# A minibinder against a Bathyarchaeota winged helix-turn-helix domain

The binder covered a largely helical surface of its target, together with an adjoining strand and loop, where small and hydrophobic side chains lay among lysines and acidic residues. The target was a winged helix-turn-helix domain-containing protein from a Candidatus Bathyarchaeota archaeon. All structures and binding effects described here were computed, and none was measured.

Target sequence: MSENVFWMDDSILDPFQVKKKKRIDSIKNMLAKLKEVELKAFIAKISVDCGINGATARAYLEDLETAGYIQIKNGIITWKETDLTSQNQNS

Starting minibinder, 90 residues: NFLLEKGLPLYWPFAQVRLKDEEKQEKIIKELEKILPERYVNASVNDDDTLVILARVAGKSKEDAKNRLRNQLKKIVPEIKDIKIEASAN

The predicted pose of the binder on its target:
Amino acid sequence: MSENVFWMDDSILDPFQVKKKKRIDSIKNMLAKLKEVELKAFIAKISVDCGINGATARAYLEDLETAGYIQIKNGIITWKETDLTSQNQNS
Amino acid sequence: NFLLEKGLPLYWPFAQVRLKDEEKQEKIIKELEKILPERYVNASVNDDDTLVILARVAGKSKEDAKNRLRNQLKKIVPEIKDIKIEASAN
């Protein structure tokens, strides 16, 4: 008899995943307002705000960059506008 | 306004202010938001007694930008005794 770990969809998240999602959404909203911020300073701010260490904060920012919300270059975080103009330039 | 003096480099000082008074915490937030654009300031209260401020501030140096922010905070609430400011995070 074999046991499989069942996949759970997004509507059934454990408390840890809900807390992580809320933190990432909060960070995304902060960056959307700031538009541009120094990486080290922002990591310090969210580490204190969320009670997380710097490695976790950086991992969240890397996830946001991979998802296309921000760019991290030369120690600066820049918010990527997601309007139609940005999509057209990718054609 | 001295925090955004033209012709100077901009820095990102990070300040933690130990201040238990909610009214004075809100006063600092409101006054900073009057003089800095939304994209240059993010302030929040942590654990009811620490105001955490990330601001973009002009300065002749990193240390000058830190001092300008410190002076502005003390101008708003002169009785602040405990301000920790770092100009660059880890």

Each step applied one or two swaps to the current lead, meaning the best design up to that point.

## The binder's strands and flanking loops

Step 1 made p.Ala89Lys in the binder's tail, where alanine had grazed target Lys40. The predicted outcome was a decline in binding. The variant could not be placed reliably on the target, though repulsion between the two lysines is a plausible cause.

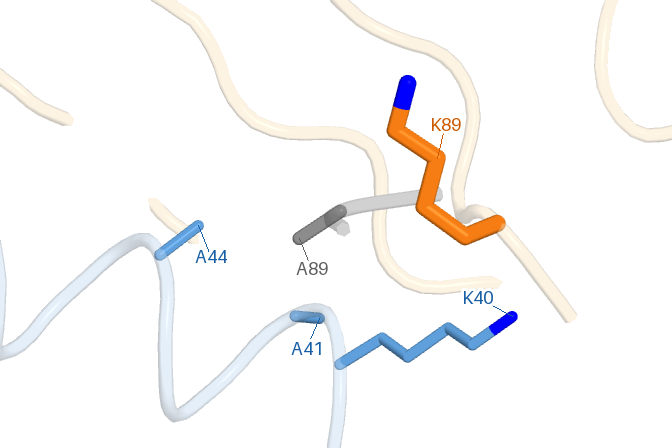
Close-up of p.Ala89Lys laid onto the earlier pose, with the old side chain gray, the new one orange, and target Lys40, Ala41 and Ala44 blue. Here and below, any dashes link polar atoms that lie close in one sampled model; the description keeps to bonds found in a majority of the models.

Step 2, p.Val52Phe/p.Leu54Arg, altered the third strand. Binder Val52 had rested against target Lys45 and Val48, and binder Leu54 against target Ala41, Phe42 and Lys45. The computed change in binding was a large decrease, and no dependable pose emerged. Extra bulk or a positive charge beside target Lys45 could be responsible, but the swaps were not separated.

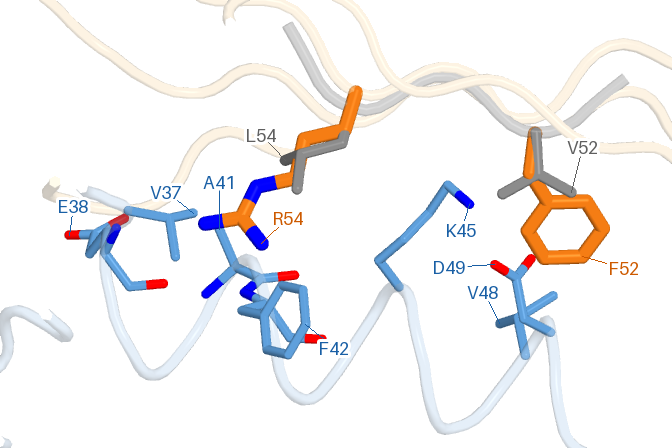
The p.Val52Phe/p.Leu54Arg pair on the earlier pose, near target Ala41, Phe42, Lys45 and Val48.

Step 3, p.Asn42Gly, removed a second-strand side chain that had touched target Met30 and hydrogen-bonded to target Lys45. Relative to the current lead, the variant was predicted to bind far worse. Its placement was uncertain; glycine presumably gave up those contacts and may also have loosened the strand.

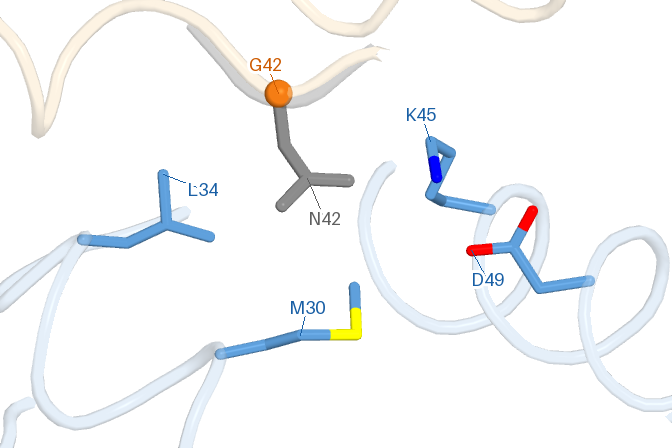
The p.Asn42Gly swap on the earlier pose, with target Met30, Leu34 and Lys45.

Step 4 was p.Phe14Met/p.Leu54Thr. Binder Phe14, on the first strand, had covered target Ala44, Lys45 and Val48, next to the patch under binder Leu54. In terms of modelled binding, this was a large setback. No convincing complex was found. Either swap could have thinned the hydrophobic cover over the target helix.

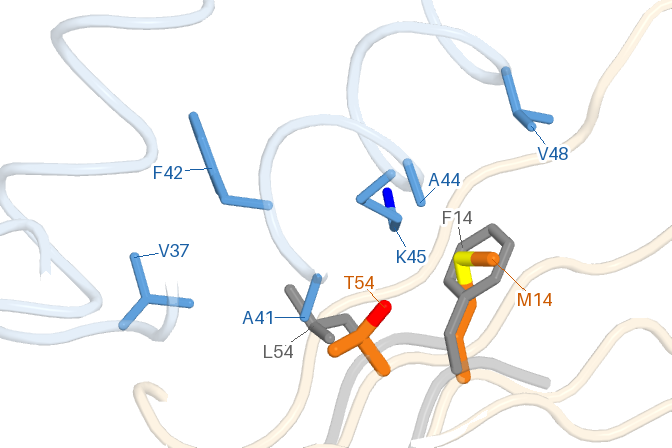
The p.Phe14Met/p.Leu54Thr pair on the earlier pose, facing target Ala41, Phe42, Ala44, Lys45 and Val48.

Step 5, p.Arg39Glu, reversed the charge of a loop residue that had leaned on target Leu34. The result was a decline in predicted binding, with no trustworthy pose. The shorter, acidic glutamate may have been a poor substitute for arginine's long arm.

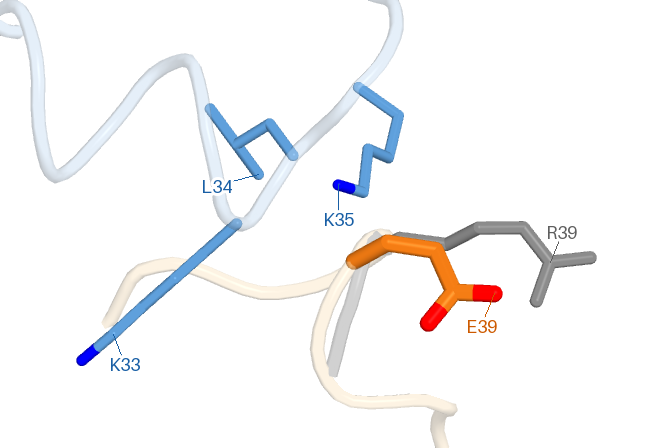
The p.Arg39Glu swap on the earlier pose, beside target Lys33, Leu34 and Lys35.

Step 6, p.Arg39Glu/p.Asn90Asp, repeated that swap beside target Leu34 and also changed the binder's terminal residue, which had brushed target Lys40. Computed binding fell steeply, and the pose was unresolved. Since p.Arg39Glu alone had cost less, the aspartate appeared to add to the loss, for reasons its faint starting contact did not explain.

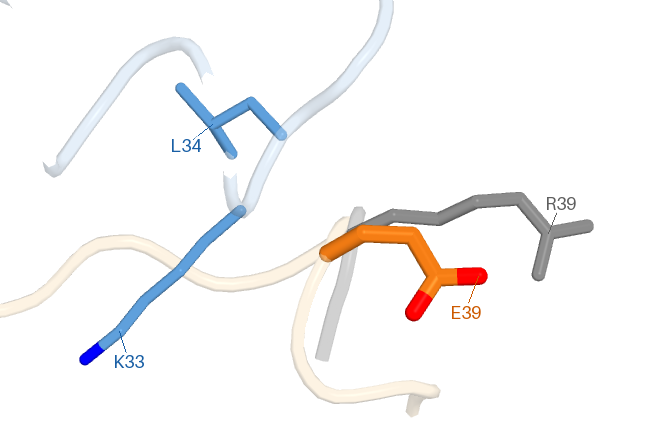
The p.Arg39Glu swap from step 6 on the earlier pose, with target Lys33 and Leu34.

Step 7, p.Gln16Val, replaced a first-strand residue that had only just reached target Val48. Compared with the current lead, it was expected to bind about the same. Valine held no lasting target contact, and binder Trp12 lost its contact with target Leu34. Both contacts were probably marginal.

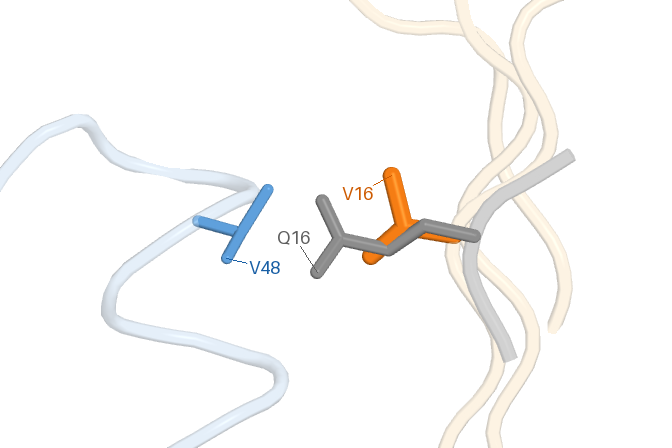
The p.Gln16Val swap, with target Val48.

Step 8 was p.Lys30Ser/p.Asn42Val. Binder Lys30, in the first helix, had made no persistent target contact, while binder Asn42 had met target Met30 and Lys45. For predicted binding, the pair was an improvement, and it became the current lead. Binder Ser30 stayed out of contact. Binder Val42 lost the hydrogen bond but nestled among target Met30, Lys33, Leu34 and Lys45, and binder Val41 gained a backbone hydrogen bond to target Lys33. Valine favors strands and suits a site lined by methionine, leucine and lysine stems, making it the likelier contributor, although neither swap was tested alone.

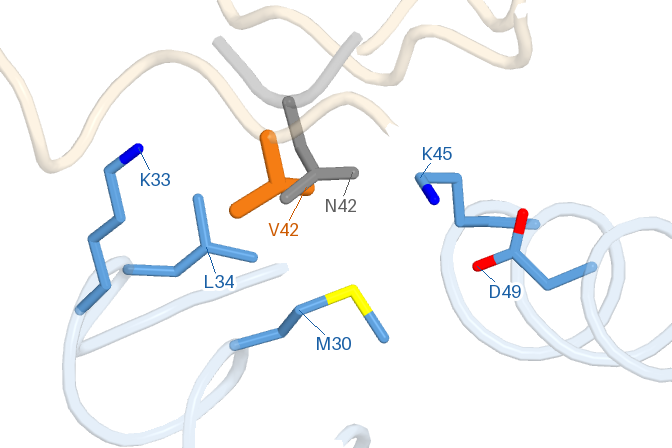
The p.Asn42Val swap among target Met30, Lys33, Leu34 and Lys45.

## The aromatic contacts and the rim

Step 9, p.Phe14Tyr/p.Arg39His, changed the ring over target Ala44, Lys45 and Val48 and the arginine against target Leu34. The modelled outcome was a sharp decline in binding. Histidine still touched target Leu34, but tyrosine kept only target Ala44. Its added hydroxyl may have displaced the ring from a nonpolar site, though histidine could share the blame.

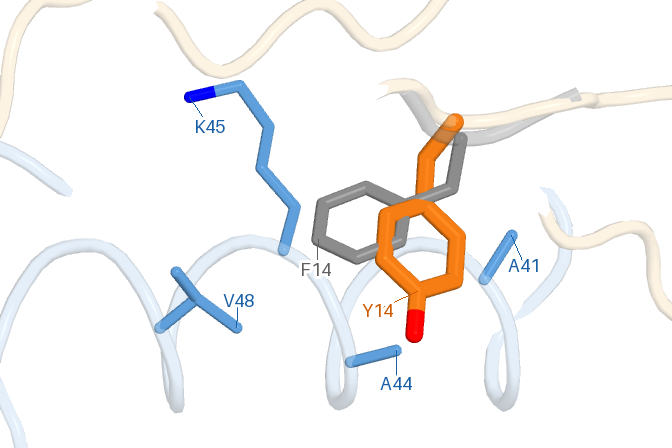
The p.Phe14Tyr swap, with target Ala41, Ala44, Lys45 and Val48.

Step 10 was p.Glu33Met/p.Asn46Arg. In the current lead, binder Glu33 had formed a salt bridge with target Lys33, and binder Asn46 had touched target Val48 and hydrogen-bonded to its backbone. The predicted change in binding was a large decrease, without a reliable pose. Methionine cannot form that salt bridge, and arginine may have been too long for the asparagine's site; either could have mattered.

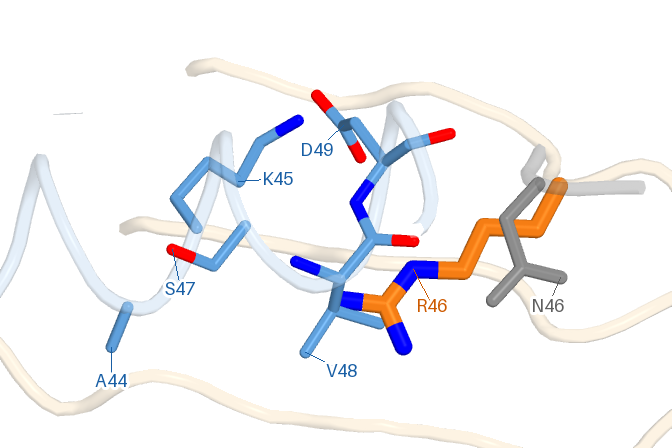
The p.Asn46Arg swap on the earlier pose, near target Ser47, Val48 and Asp49.

Step 11, p.Trp12Ile/p.Ser88His, changed two loop residues. The tryptophan had spanned target Leu34, Val37 and Glu38, and the serine had also touched target Glu38. Against the current lead, the variant was predicted to bind much worse and had no clear placement. Losing the broad ring or crowding target Glu38 with histidine might account for this.

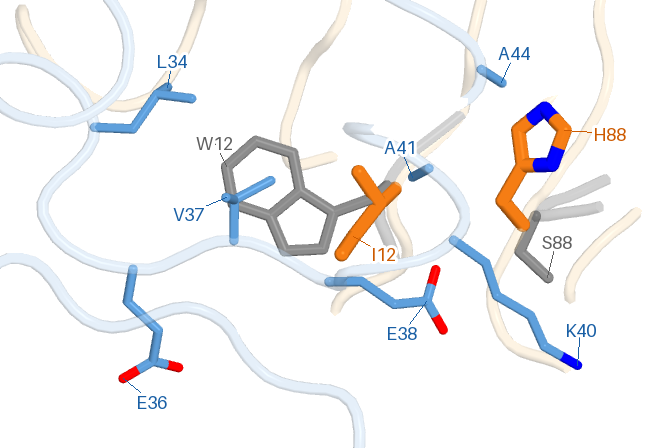
The p.Trp12Ile/p.Ser88His pair on the earlier pose, with target Leu34, Val37 and Glu38.

## Around target Lys45 and Leu34

Step 12, p.Ala43Pro, changed a second-strand residue in glancing contact with target Lys45. In computed binding, this was a long way backward, and the pose was uncertain. Proline lacks a backbone NH and probably distorted the strand that carried binder Val42 and Ser44.

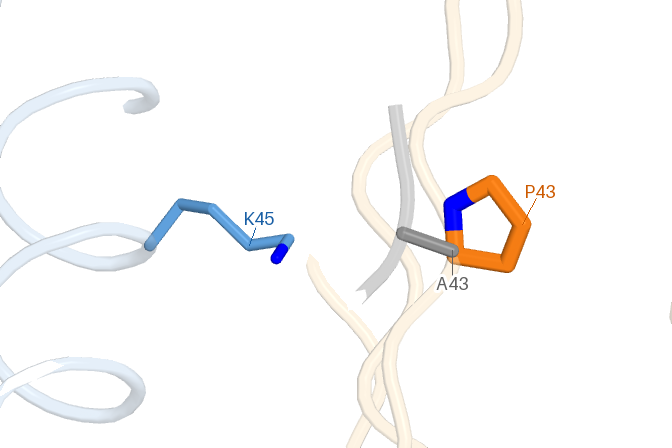
The p.Ala43Pro swap, with target Lys45.

Step 13, p.Leu54Phe, enlarged the side chain seated against target Ala41, Phe42 and Lys45. The outcome was a large predicted decline in binding, with no credible complex. Hydrophobicity alone was apparently not enough. A site closely fitted to leucine would also agree with the earlier pairs that placed arginine or threonine here.

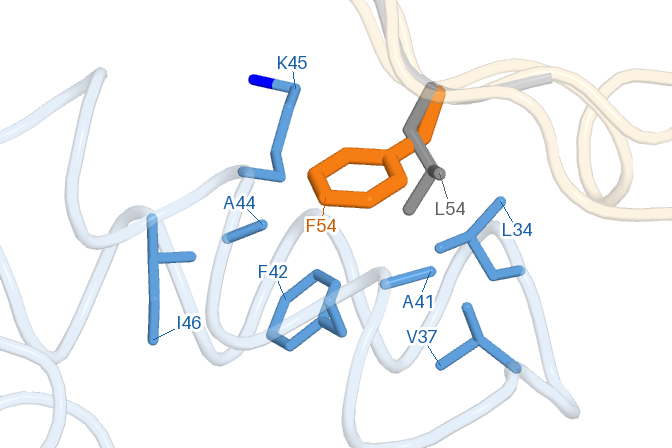
The p.Leu54Phe swap on the earlier pose, among target Val37, Ala41, Phe42 and Lys45.

Step 14, p.Arg39Leu, put a hydrophobic residue where arginine had met target Leu34. Modelled binding dropped heavily, and the variant could not be positioned with confidence. The old contact did not explain this. Since every variant at this position fared worse, arginine's reach or charge may have mattered.

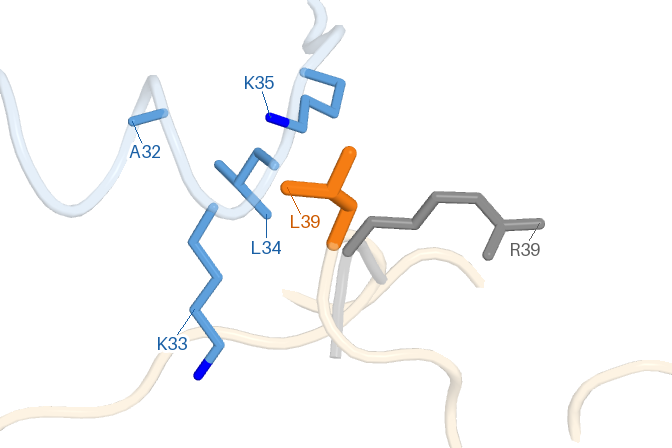
The p.Arg39Leu swap on the earlier pose, near target Lys33, Leu34 and Lys35.

Step 15, p.Ala43Lys, returned to the alanine that had skimmed target Lys45. Relative to the current lead, it was expected to bind far worse, and no firm pose was found. Repulsion from target Lys45 was possible; taken with proline, the result suggested a need for a small residue compatible with a strand.

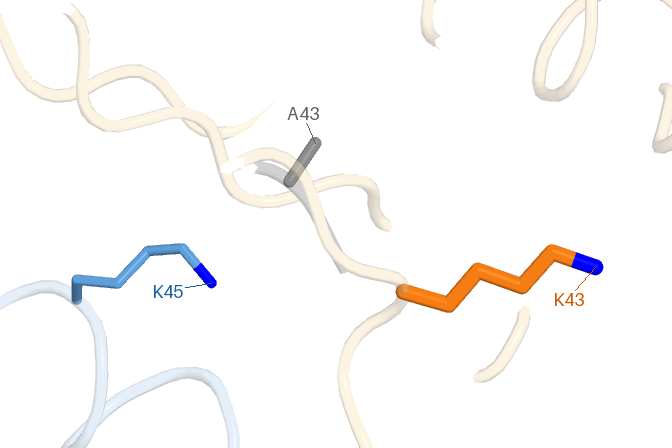
The p.Ala43Lys swap on the earlier pose, beside target Lys45.

Step 16, p.Val52Thr, exchanged a methyl for a hydroxyl on the residue lying against target Lys45 and Val48. In terms of predicted binding, it was a large improvement and became the current lead. Threonine kept the contact with target Val48 and hydrogen-bonded to target Lys45 and Asp49, while binder Asn46 gained a hydrogen bond to target Asp49. It probably gave those charged groups a partner while preserving valine's shape, neither of which the phenylalanine in step 2 offered.

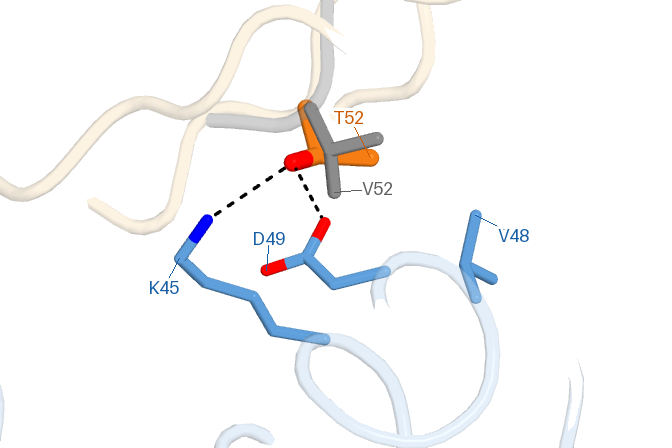
The p.Val52Thr swap, with target Lys45, Val48 and Asp49.

Step 17 was p.Phe14Lys/p.Val41Leu. The phenylalanine had lain over target Ala44, Lys45 and Val48, and the valine had made a backbone hydrogen bond to target Lys33. The computed outcome was a steep decline in binding, with no dependable pose. Trading the ring for a positive charge near target Lys45 was a likely cause, but the leucine's part could not be separated.

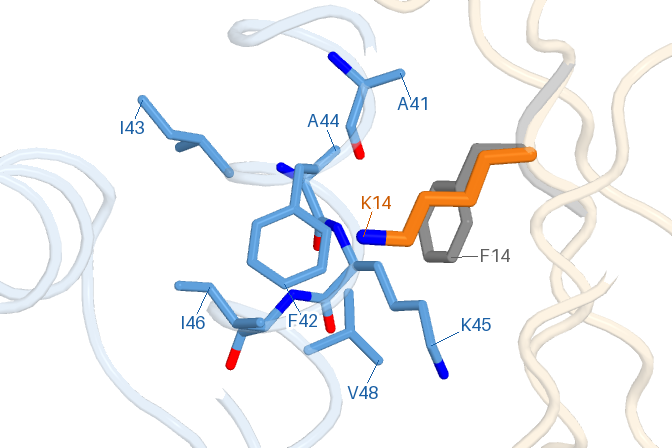
The p.Phe14Lys swap on the earlier pose, facing target Ala44, Lys45 and Val48.

## The whole interface

The best design came from step 16 and carried p.Lys30Ser/p.Asn42Val/p.Val52Thr. It was predicted to bind far better than the start, with a confidently modelled interface.

Final sequence: NFLLEKGLPLYWPFAQVRLKDEEKQEKIISELEKILPERYVVASVNDDDTLTILARVAGKSKEDAKNRLRNQLKKIVPEIKDIKIEASAN

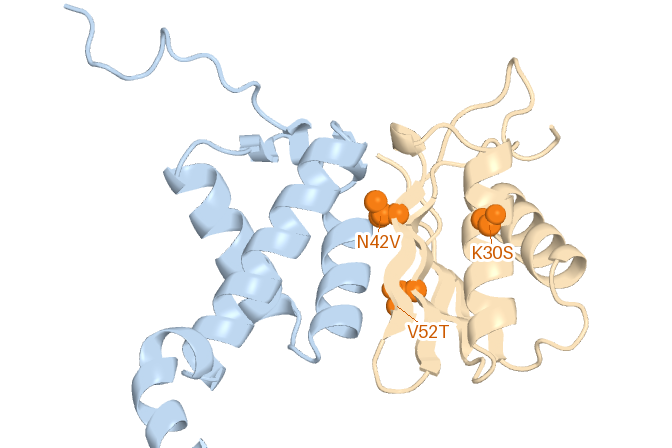
The final complex, with the target pale blue, the binder pale orange and side chains that differ from the start as orange spheres.

The predictions favored binder strands that surrounded target Lys45 with closely fitted side chains. On the binder, that meant phenylalanine at 14, leucine at 54 and valine at 42 for nonpolar packing, with the small hydroxyl residues Ser44 and Thr52 bonding to target Lys45 and Asp49. Binder Asn46 joined this network at target Asp49. Around the rim, the best model kept binder Trp12 over target Leu34, Val37 and Glu38, binder Arg39 now against target Lys35, and binder Arg56 in a salt bridge with target Glu36 that no swap tested.

The predictions disfavored glycine at binder position 42, proline or lysine at 43, phenylalanine at 54, lysine at 89 and the replacements tried for binder Arg39. They also argued for keeping binder Trp12, Phe14, Glu33 and Asn46, although that evidence came only from paired swaps.